Designing a minibinder against a clostridial helix-turn-helix regulator

The surface covered by the binder was a patch of leucine and isoleucine side chains, set largely on helices and bordered by charged residues. It belonged to the target, a helix-turn-helix transcriptional regulator from Clostridia.

Target sequence, possibly a single domain: MYFYRIKELRKIRSLTQDEIATYLNISQNTYSNYENDVRKIPLPILIKLSRFYHVNLEYLLGLTDYSEPLPPE

Starting minibinder of 80 residues: DGLMVVIDIAIDYAKDKGEEYRGIYRLFKKLKKASREGESFEELLRIIEEAKREVEELGHNIENAMLLLRMLERQLRRMQ

Structure prediction before any mutation:
């Protein structure tokens, strides 16, 4: 089971599931399944979400409390 | 633990890439087993480095796989 911050980030930004799904170019149902742990999120979708919310992937996955994008390698 | 979270994402990614990633998929599965069995930091790092070499040998569309491998190494080093 993954601990994704995507629901928290969406709610903080007062965004609907439909608005995020539109950005990701997927259906609202597909996004809802991702957000509610019905289906695992593919890495490409996680990357798009990290870019949208301007946070690093480890923060998005709940692995750190440091949210700022990591420096380029 | 954070290493296992990233390992599972890496396994799924390699599986979805298909036959081209079969060797990399096997290395991620090996990494998962070694992690669950409590193998040393050096052994886990060796598996990660072998996976990096196999990804680099693909020569195309490797950015996501390399991102995962950098995340794996970061998580492993945080366990020290």
């Amino acid at each position: 089971m993954y601990f994704y911050r995507i629901k928290e980030l969406r709610k903080i930004r007062s965004l609907t599931q439909d608005e995020i799904a539109t950005y990701l170019n997927i259906s609202q149902n597909t996004y809802s399944n991702y957000e509610n742990d019905v289906r695992k999120i593919p890495l490409p979708i996680l990357i798009k979400l990290s870019r949208f919310y301007h946070v690093n992937l480890e923060y998005l996955l709940g692995l750190t409390d440091y949210s700022e994008p990591l420096p380029p390698e | 633990d954070g290493l296992m979270v990233v390992i599972d994402i890496a396994i799924d990614y390699a599986k979805d890439k298909g036959e081209e990633y079969r060797g990399i998929y096997r290395l991620f599965k090996k990494l998962k087993k070694a992690s669950r069995e409590g193998e040393s930091f050096e052994e886990l790092l060796r598996i990660i480095e072998e996976a990096k070499r196999e990804v680099e040998e693909l020569g195309h569309n490797i950015e996501n796989a390399m991102l995962l491998l950098r995340m794996l190494e970061r998580q492993l080093r945080r366990m020290q």

All structures described here were predicted by computer, and all outcomes were calculated from their interfaces rather than measured.

From the binder's first helix, Val5, Ile9 and Tyr13 covered target Leu43, Leu61 and Leu63, while Asp12 paired with target Lys40. From its fourth helix, Asn64, Leu67, Leu68 and Met71 covered target Leu43, Ile47, Leu57 and Glu58, and Arg70 and Arg74 faced the acidic border. Each step made replacements in the current lead, initially the starting design, and these were carried forward only if the variant ranked higher.

The first step, Val5Lys with Asn64Phe, ranked far lower. Val5 had rested on target Leu63, whereas lysine met target Phe3 and hydrogen-bonded to the backbone of Leu61. Phenylalanine kept the asparagine's contacts with target Leu43 and Ile47 and added Pro44. These gains did not explain the result, although a charge beside nonpolar residues may have been costly.

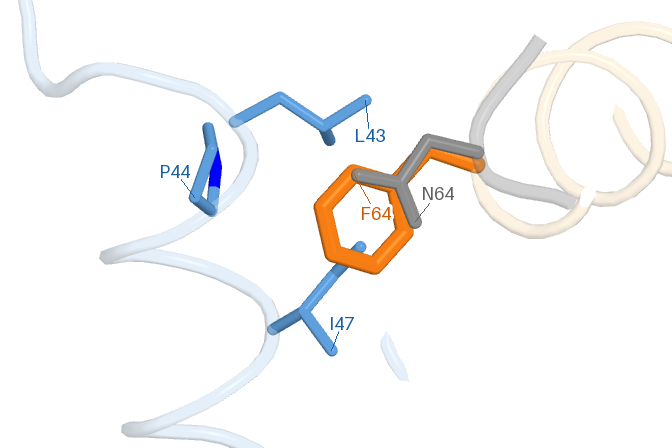
Asn64Phe beside target Leu43, Pro44 and Ile47, with the old side chain gray, the new one orange and target residues blue. In every panel, a dashed line is a polar contact in that particular model; the description keeps to bonds found in a majority of the models.

Gly2Tyr with Met71Phe was predicted to be severely damaging. Gly2 had only grazed target Leu63, while Met71 had lain against target Leu57 and Glu58. The variant could not be placed reliably on the target, so the effect of each new ring remained unknown.

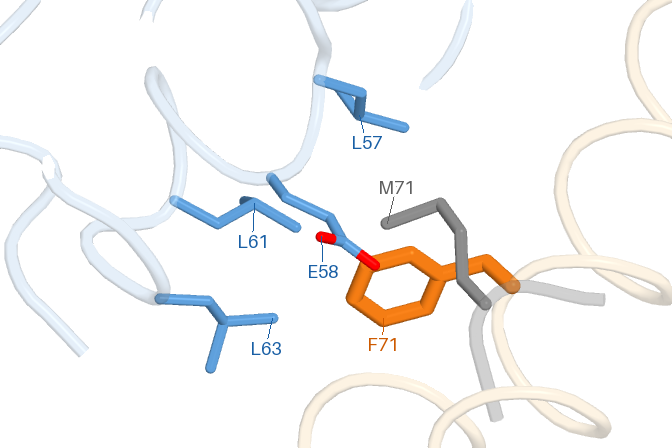
Met71Phe with target Leu57, Glu58, Leu61 and Leu63.

With Tyr13Leu and Met71Gln, predicted binding was much weaker, and no dependable complex emerged. The pair removed an aromatic ring from target Leu43 and put a polar amide where methionine had covered target Leu57. Either could have reduced nonpolar burial.

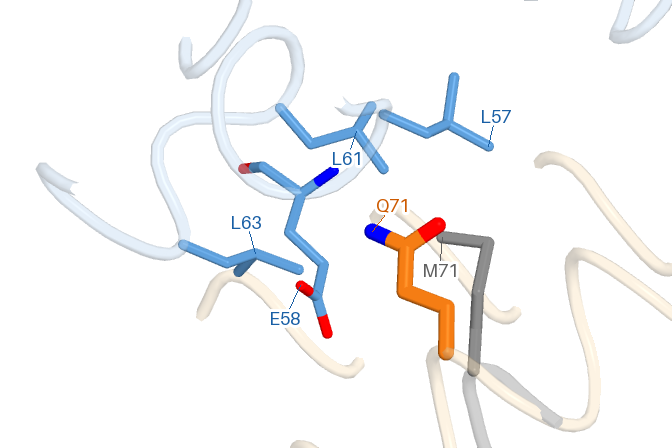
Met71Gln near target Leu57, Glu58, Leu61 and Leu63.

Leu68Lys with Arg70Gln ranked far worse and left the binder's position uncertain. Leu68 had contacted target Leu43, an unlikely partner for a charged lysine, and glutamine removed the positive charge that Arg70 had held beside target Glu73.

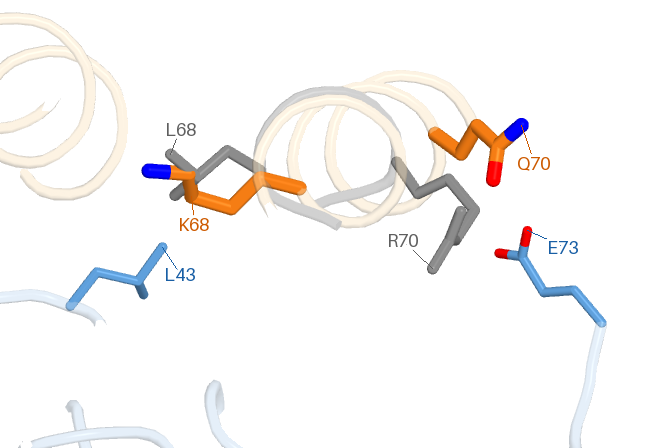
Leu68Lys and Arg70Gln laid onto the earlier design's pose, with target Leu43 and Glu73.

Asn64His with Arg78Lys was predicted to be tolerated, with no real change in rank, and was not kept. Histidine touched target Leu43 and Ile47 as asparagine had. Arg78 had only brushed target Leu63 and Thr64, and lysine's new hydrogen bond to the backbone of Leu63 brought no net benefit to the pair.

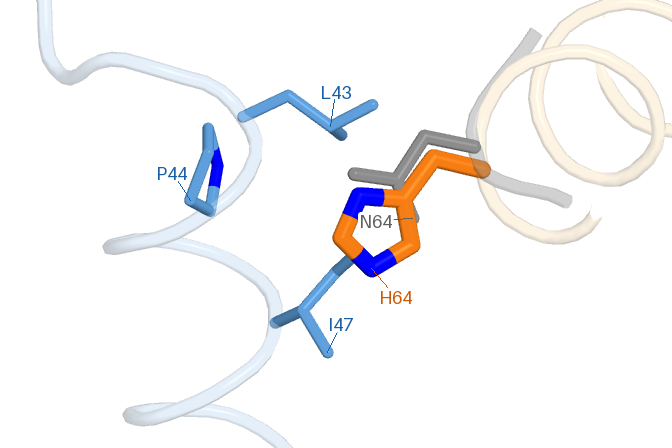
Asn64His beside target Leu43, Pro44 and Ile47.

Ile9Ser with Arg78Lys was predicted to impair binding greatly. Ile9 had nestled against target Leu43 and Leu61, but the small, polar serine scarcely reached even target Lys40. Lys78 stayed at the periphery. Because it had been tolerated in the preceding step, lost hydrophobic packing at position 9 was the likelier cause.

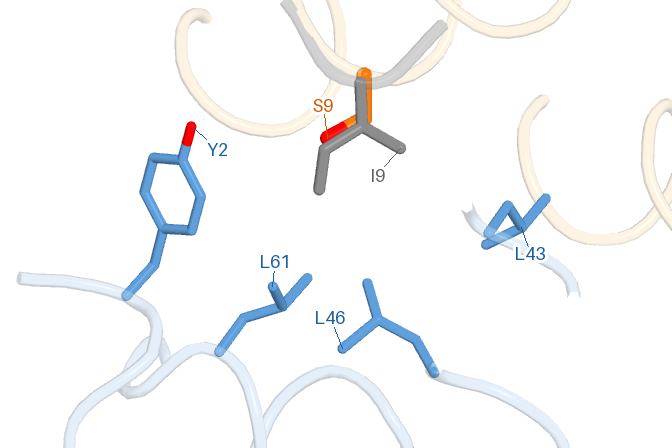
Ile9Ser with target Tyr2, Leu43, Leu46 and Leu61.

The variant carrying Met71His and Arg74Gln ranked far lower and gave no trustworthy arrangement. Glutamine could not reproduce the salt bridges from Arg74 to target Glu58 and Glu73, and histidine was less flexible than the methionine beside target Leu57. Their contributions could not be separated.

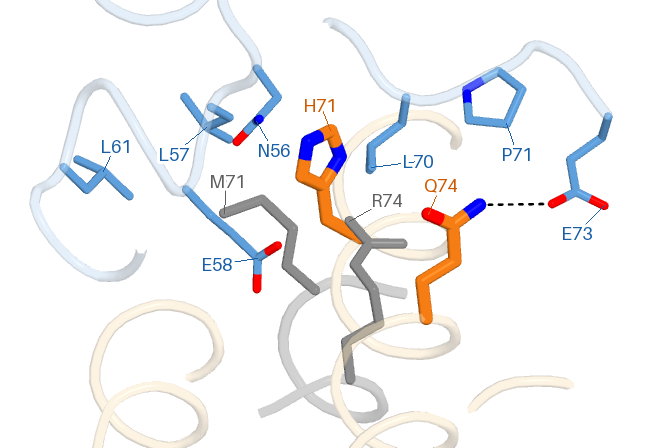
Met71His and Arg74Gln among target residues including Leu57, Glu58, Leu70 and Glu73.

Asn64Asp with Arg78Lys left predicted binding about the same, so the current lead stood. Aspartate retained target Ile47 but not Leu43, and lysine again bonded to the backbone of target Leu63. Binder position 64 appeared to accept several polar side chains.

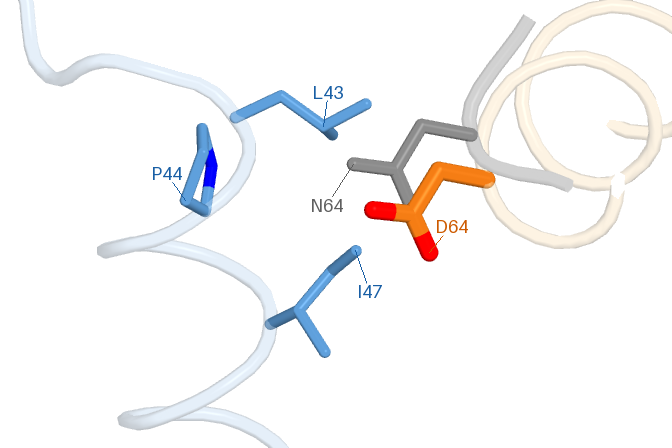
Asn64Asp near target Leu43, Pro44 and Ile47.

Asp8Asn with Arg74Met ranked roughly level with the current lead and was not adopted. Neither residue at position 8 made lasting target contact. Methionine gave up the salt bridges to target Glu58 and Glu73, but binder Arg78 now paired with Glu58, which may have compensated.

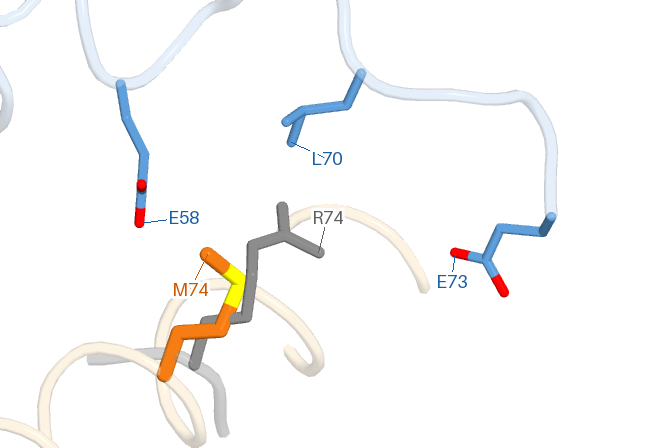
Arg74Met with target Glu58, Leu70 and Glu73.

Predicted binding was weaker after Leu67Val and Arg74Glu. Valine, a carbon shorter than leucine, hardly reached target Ile47 and Leu57. Glutamate put a negative charge near target Glu58, where arginine had formed a salt bridge. Looser packing and repulsion were both plausible causes.

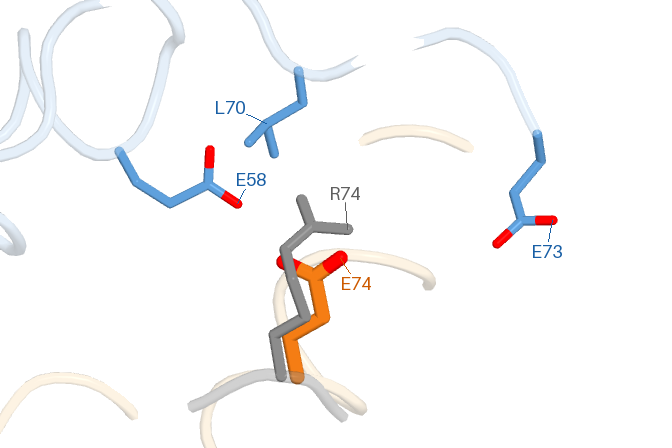
Arg74Glu beside target Glu58, Leu70 and Glu73.

Arg70His with Met71Lys was predicted to be highly damaging, and the complex could not be modelled with confidence. Histidine lacked arginine's reach and steady charge near target Glu73. Lysine resembled methionine in shape, but its charge may have suited target Leu57 poorly, even with Glu58 nearby.

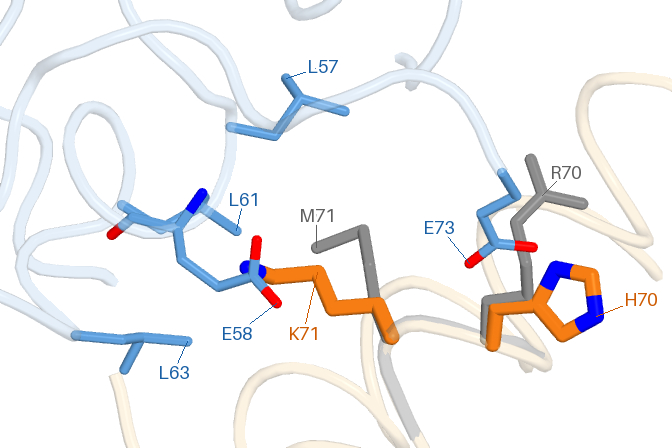
Met71Lys and Arg70His laid onto the earlier design's pose, with target Leu57, Glu58, Leu61, Leu63 and Glu73.

Pairing Met71Lys with Arg78Met ranked far worse, again without a reliable placement. Arg78 had made only marginal contact with target Leu63 and Thr64, so suspicion fell on the lysine shared with the preceding step.

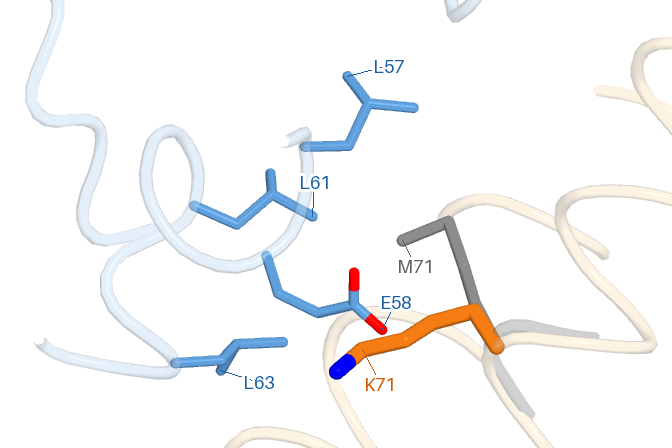
Met71Lys laid onto the earlier design's pose, near target Leu57, Glu58, Leu61 and Leu63.

Lys17Gln with Leu67Ile was predicted to improve binding, and both entered the current lead. Position 17 had no consistent target contact before or after. Isoleucine held target Ile47 but lost Leu57, while binder Glu63 gained a salt bridge to target Arg51. The altered branching may have let the helix settle differently, although neither replacement was tested alone.

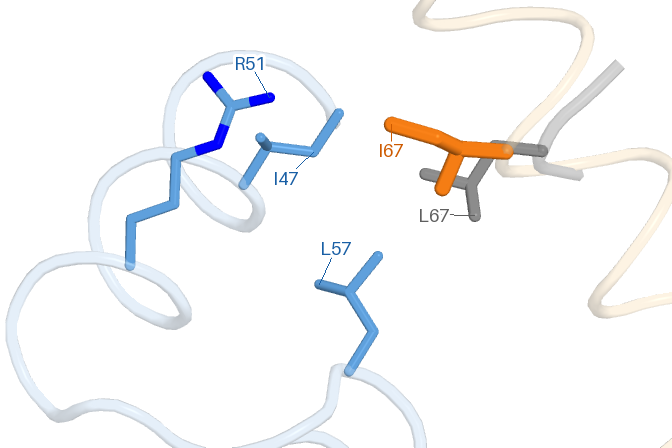
Leu67Ile with target Ile47, Arg51 and Leu57.

Val5Thr with Met71Tyr ranked far below the new lead and yielded no convincing complex. Threonine introduced a hydroxyl where valine had touched target Tyr2 and Leu63, and tyrosine enlarged the side chain that had faced target Leu57 and Glu58. This step alone could not show which mattered.

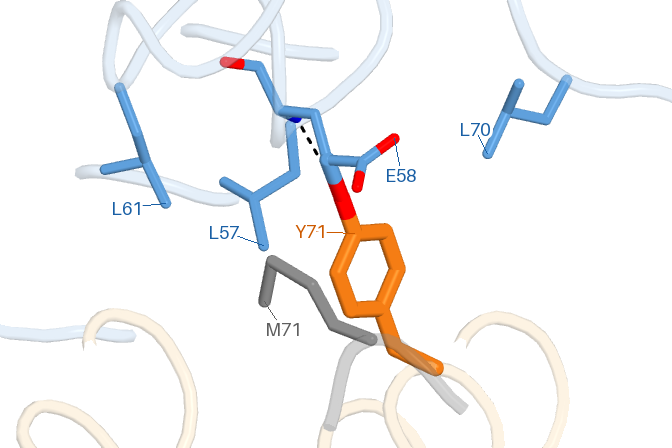
Met71Tyr near target Leu57, Glu58, Leu61 and Leu70.

Ile67Met with Arg70Leu was predicted to impair binding. Methionine reached target Leu43 and Leu57 as well as Ile47, but the new leucine lost arginine's contact with target Glu73, and the bridge from binder Glu63 to target Arg51 disappeared. New bonds from binder Gln75 and Arg78 to target Glu58 apparently did not make up the difference.

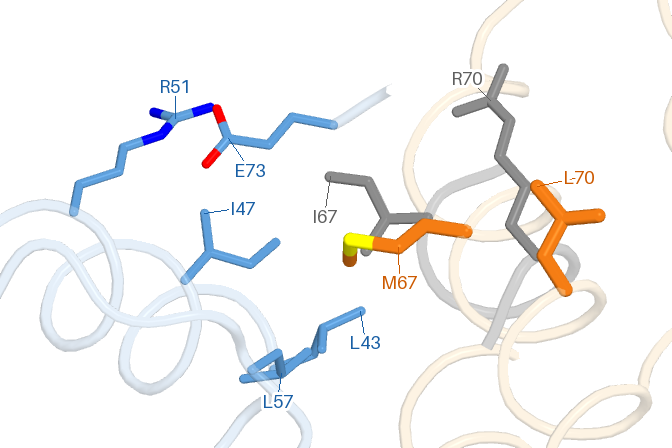
Ile67Met and Arg70Leu with target Leu43, Ile47, Arg51, Leu57 and Glu73.

Tyr13Gln and Leu68Gln together made predicted binding much weaker, with no clear binding orientation. Both original residues had covered target Leu43, and Tyr13 had also met target Pro44. Polar amides probably made poor partners for this nonpolar surface.

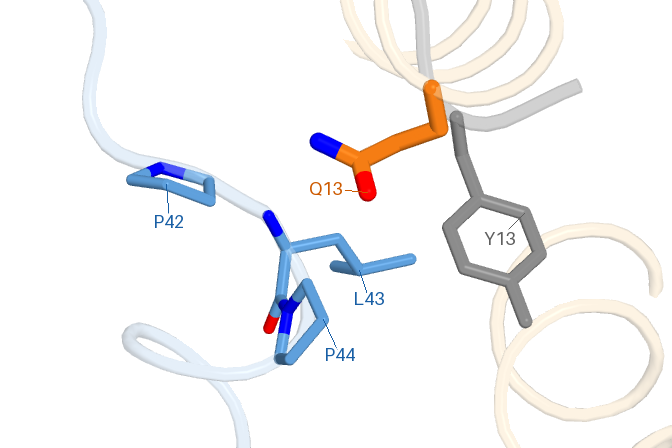
Tyr13Gln beside target Pro42, Leu43 and Pro44.

Lys52Arg with Met71Tyr ranked far higher and became the current lead. Position 52, on the binder's third helix, made no stable target contact in either form. Tyrosine preserved methionine's contacts with target Leu57 and Glu58, reached target Leu70 and hydrogen-bonded to the backbone of Leu57. Binder Arg70 gained contact with target Leu70 and a bond to the backbone of target Pro71, while binder Val5 met target Met1. The contacts pointed to tyrosine as the likely source of the gain. That in turn cast suspicion on Val5Thr, its partner in the earlier step, though a contribution from Arg52 could not be excluded.

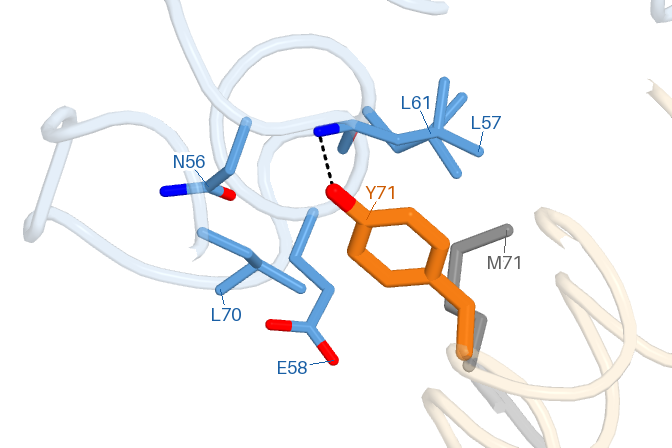
Met71Tyr with target Asn56, Leu57, Glu58, Leu61 and Leu70.

Arg70His with Gln75His was predicted to be strongly damaging. His70 still touched target Glu73 but lacked arginine's salt bridge to it, along with the contacts to target Leu70 and Pro71. His75 kept glutamine's hydrogen bond to target Glu58, although binder Arg74 lost its bridge there. The losses at position 70 offered the more direct explanation.

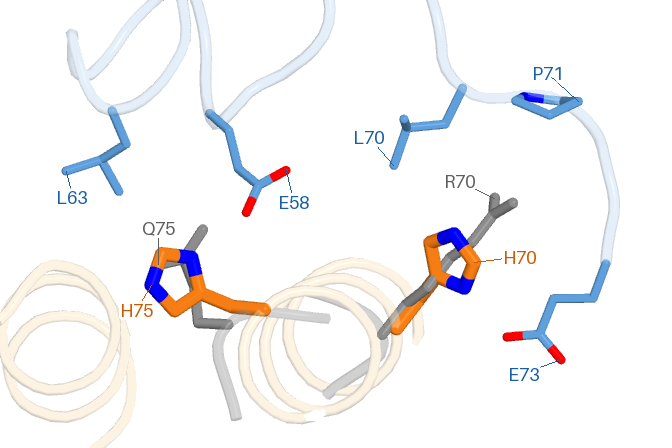
Arg70His and Gln75His near target Glu58, Leu63, Leu70, Pro71 and Glu73.

Arg70Val with Arg78Phe ranked far worse. Arg70 had engaged target Leu70, Pro71 and Glu73, and Arg78 had bonded to the backbone of target Leu63. Neither new side chain could donate a hydrogen bond, and neither stayed in contact with the target, which probably accounted for the decline.

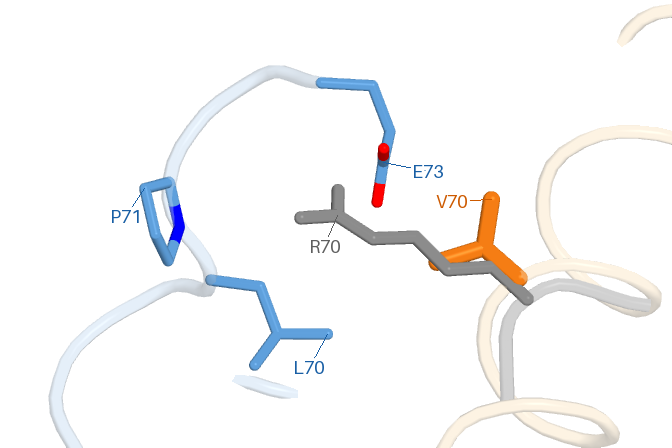
Arg70Val beside target Leu70, Pro71 and Glu73.

The best design overall carried Lys17Gln, Lys52Arg, Leu67Ile and Met71Tyr. It ranked far higher than the starting design, and its interface was predicted with confidence.

Final sequence: DGLMVVIDIAIDYAKDQGEEYRGIYRLFKKLKKASREGESFEELLRIIEEARREVEELGHNIENAMILLRYLERQLRRMQ

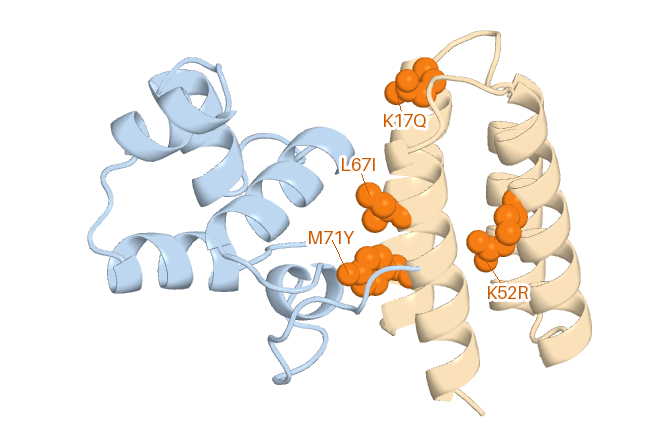
The whole final complex, with the target pale blue, the binder pale orange and side chains that differ from the start as orange spheres.

The predictions favored a binder that covered the target's hydrophobic patch with nonpolar or aromatic side chains: Val5, Ile9 and Tyr13 on the first helix, and Ile67 and Leu68 on the fourth. At binder position 71 they favored tyrosine, which combined packing with a hydrogen bond to the target backbone. Around this core, the preferred design set Asp12 against target Lys40, Arg70 against target Pro71 and Glu73, and Arg74 and Gln75 against target Glu58. Binder positions 64 and 78 accepted the polar alternatives tried, and losing Arg74 was tolerated when Arg78 took over the bridge to Glu58.

Because replacements came in pairs, the changes to avoid were inferred rather than isolated. The predictions disfavored variants with polar or charged replacements at binder positions 5, 9, 13 or 68, leucine at 13, valine or methionine at 67, an acid at 74, or any of the substitutes tried for Arg70. At position 71, they disfavored every variant bearing phenylalanine, glutamine, histidine or lysine.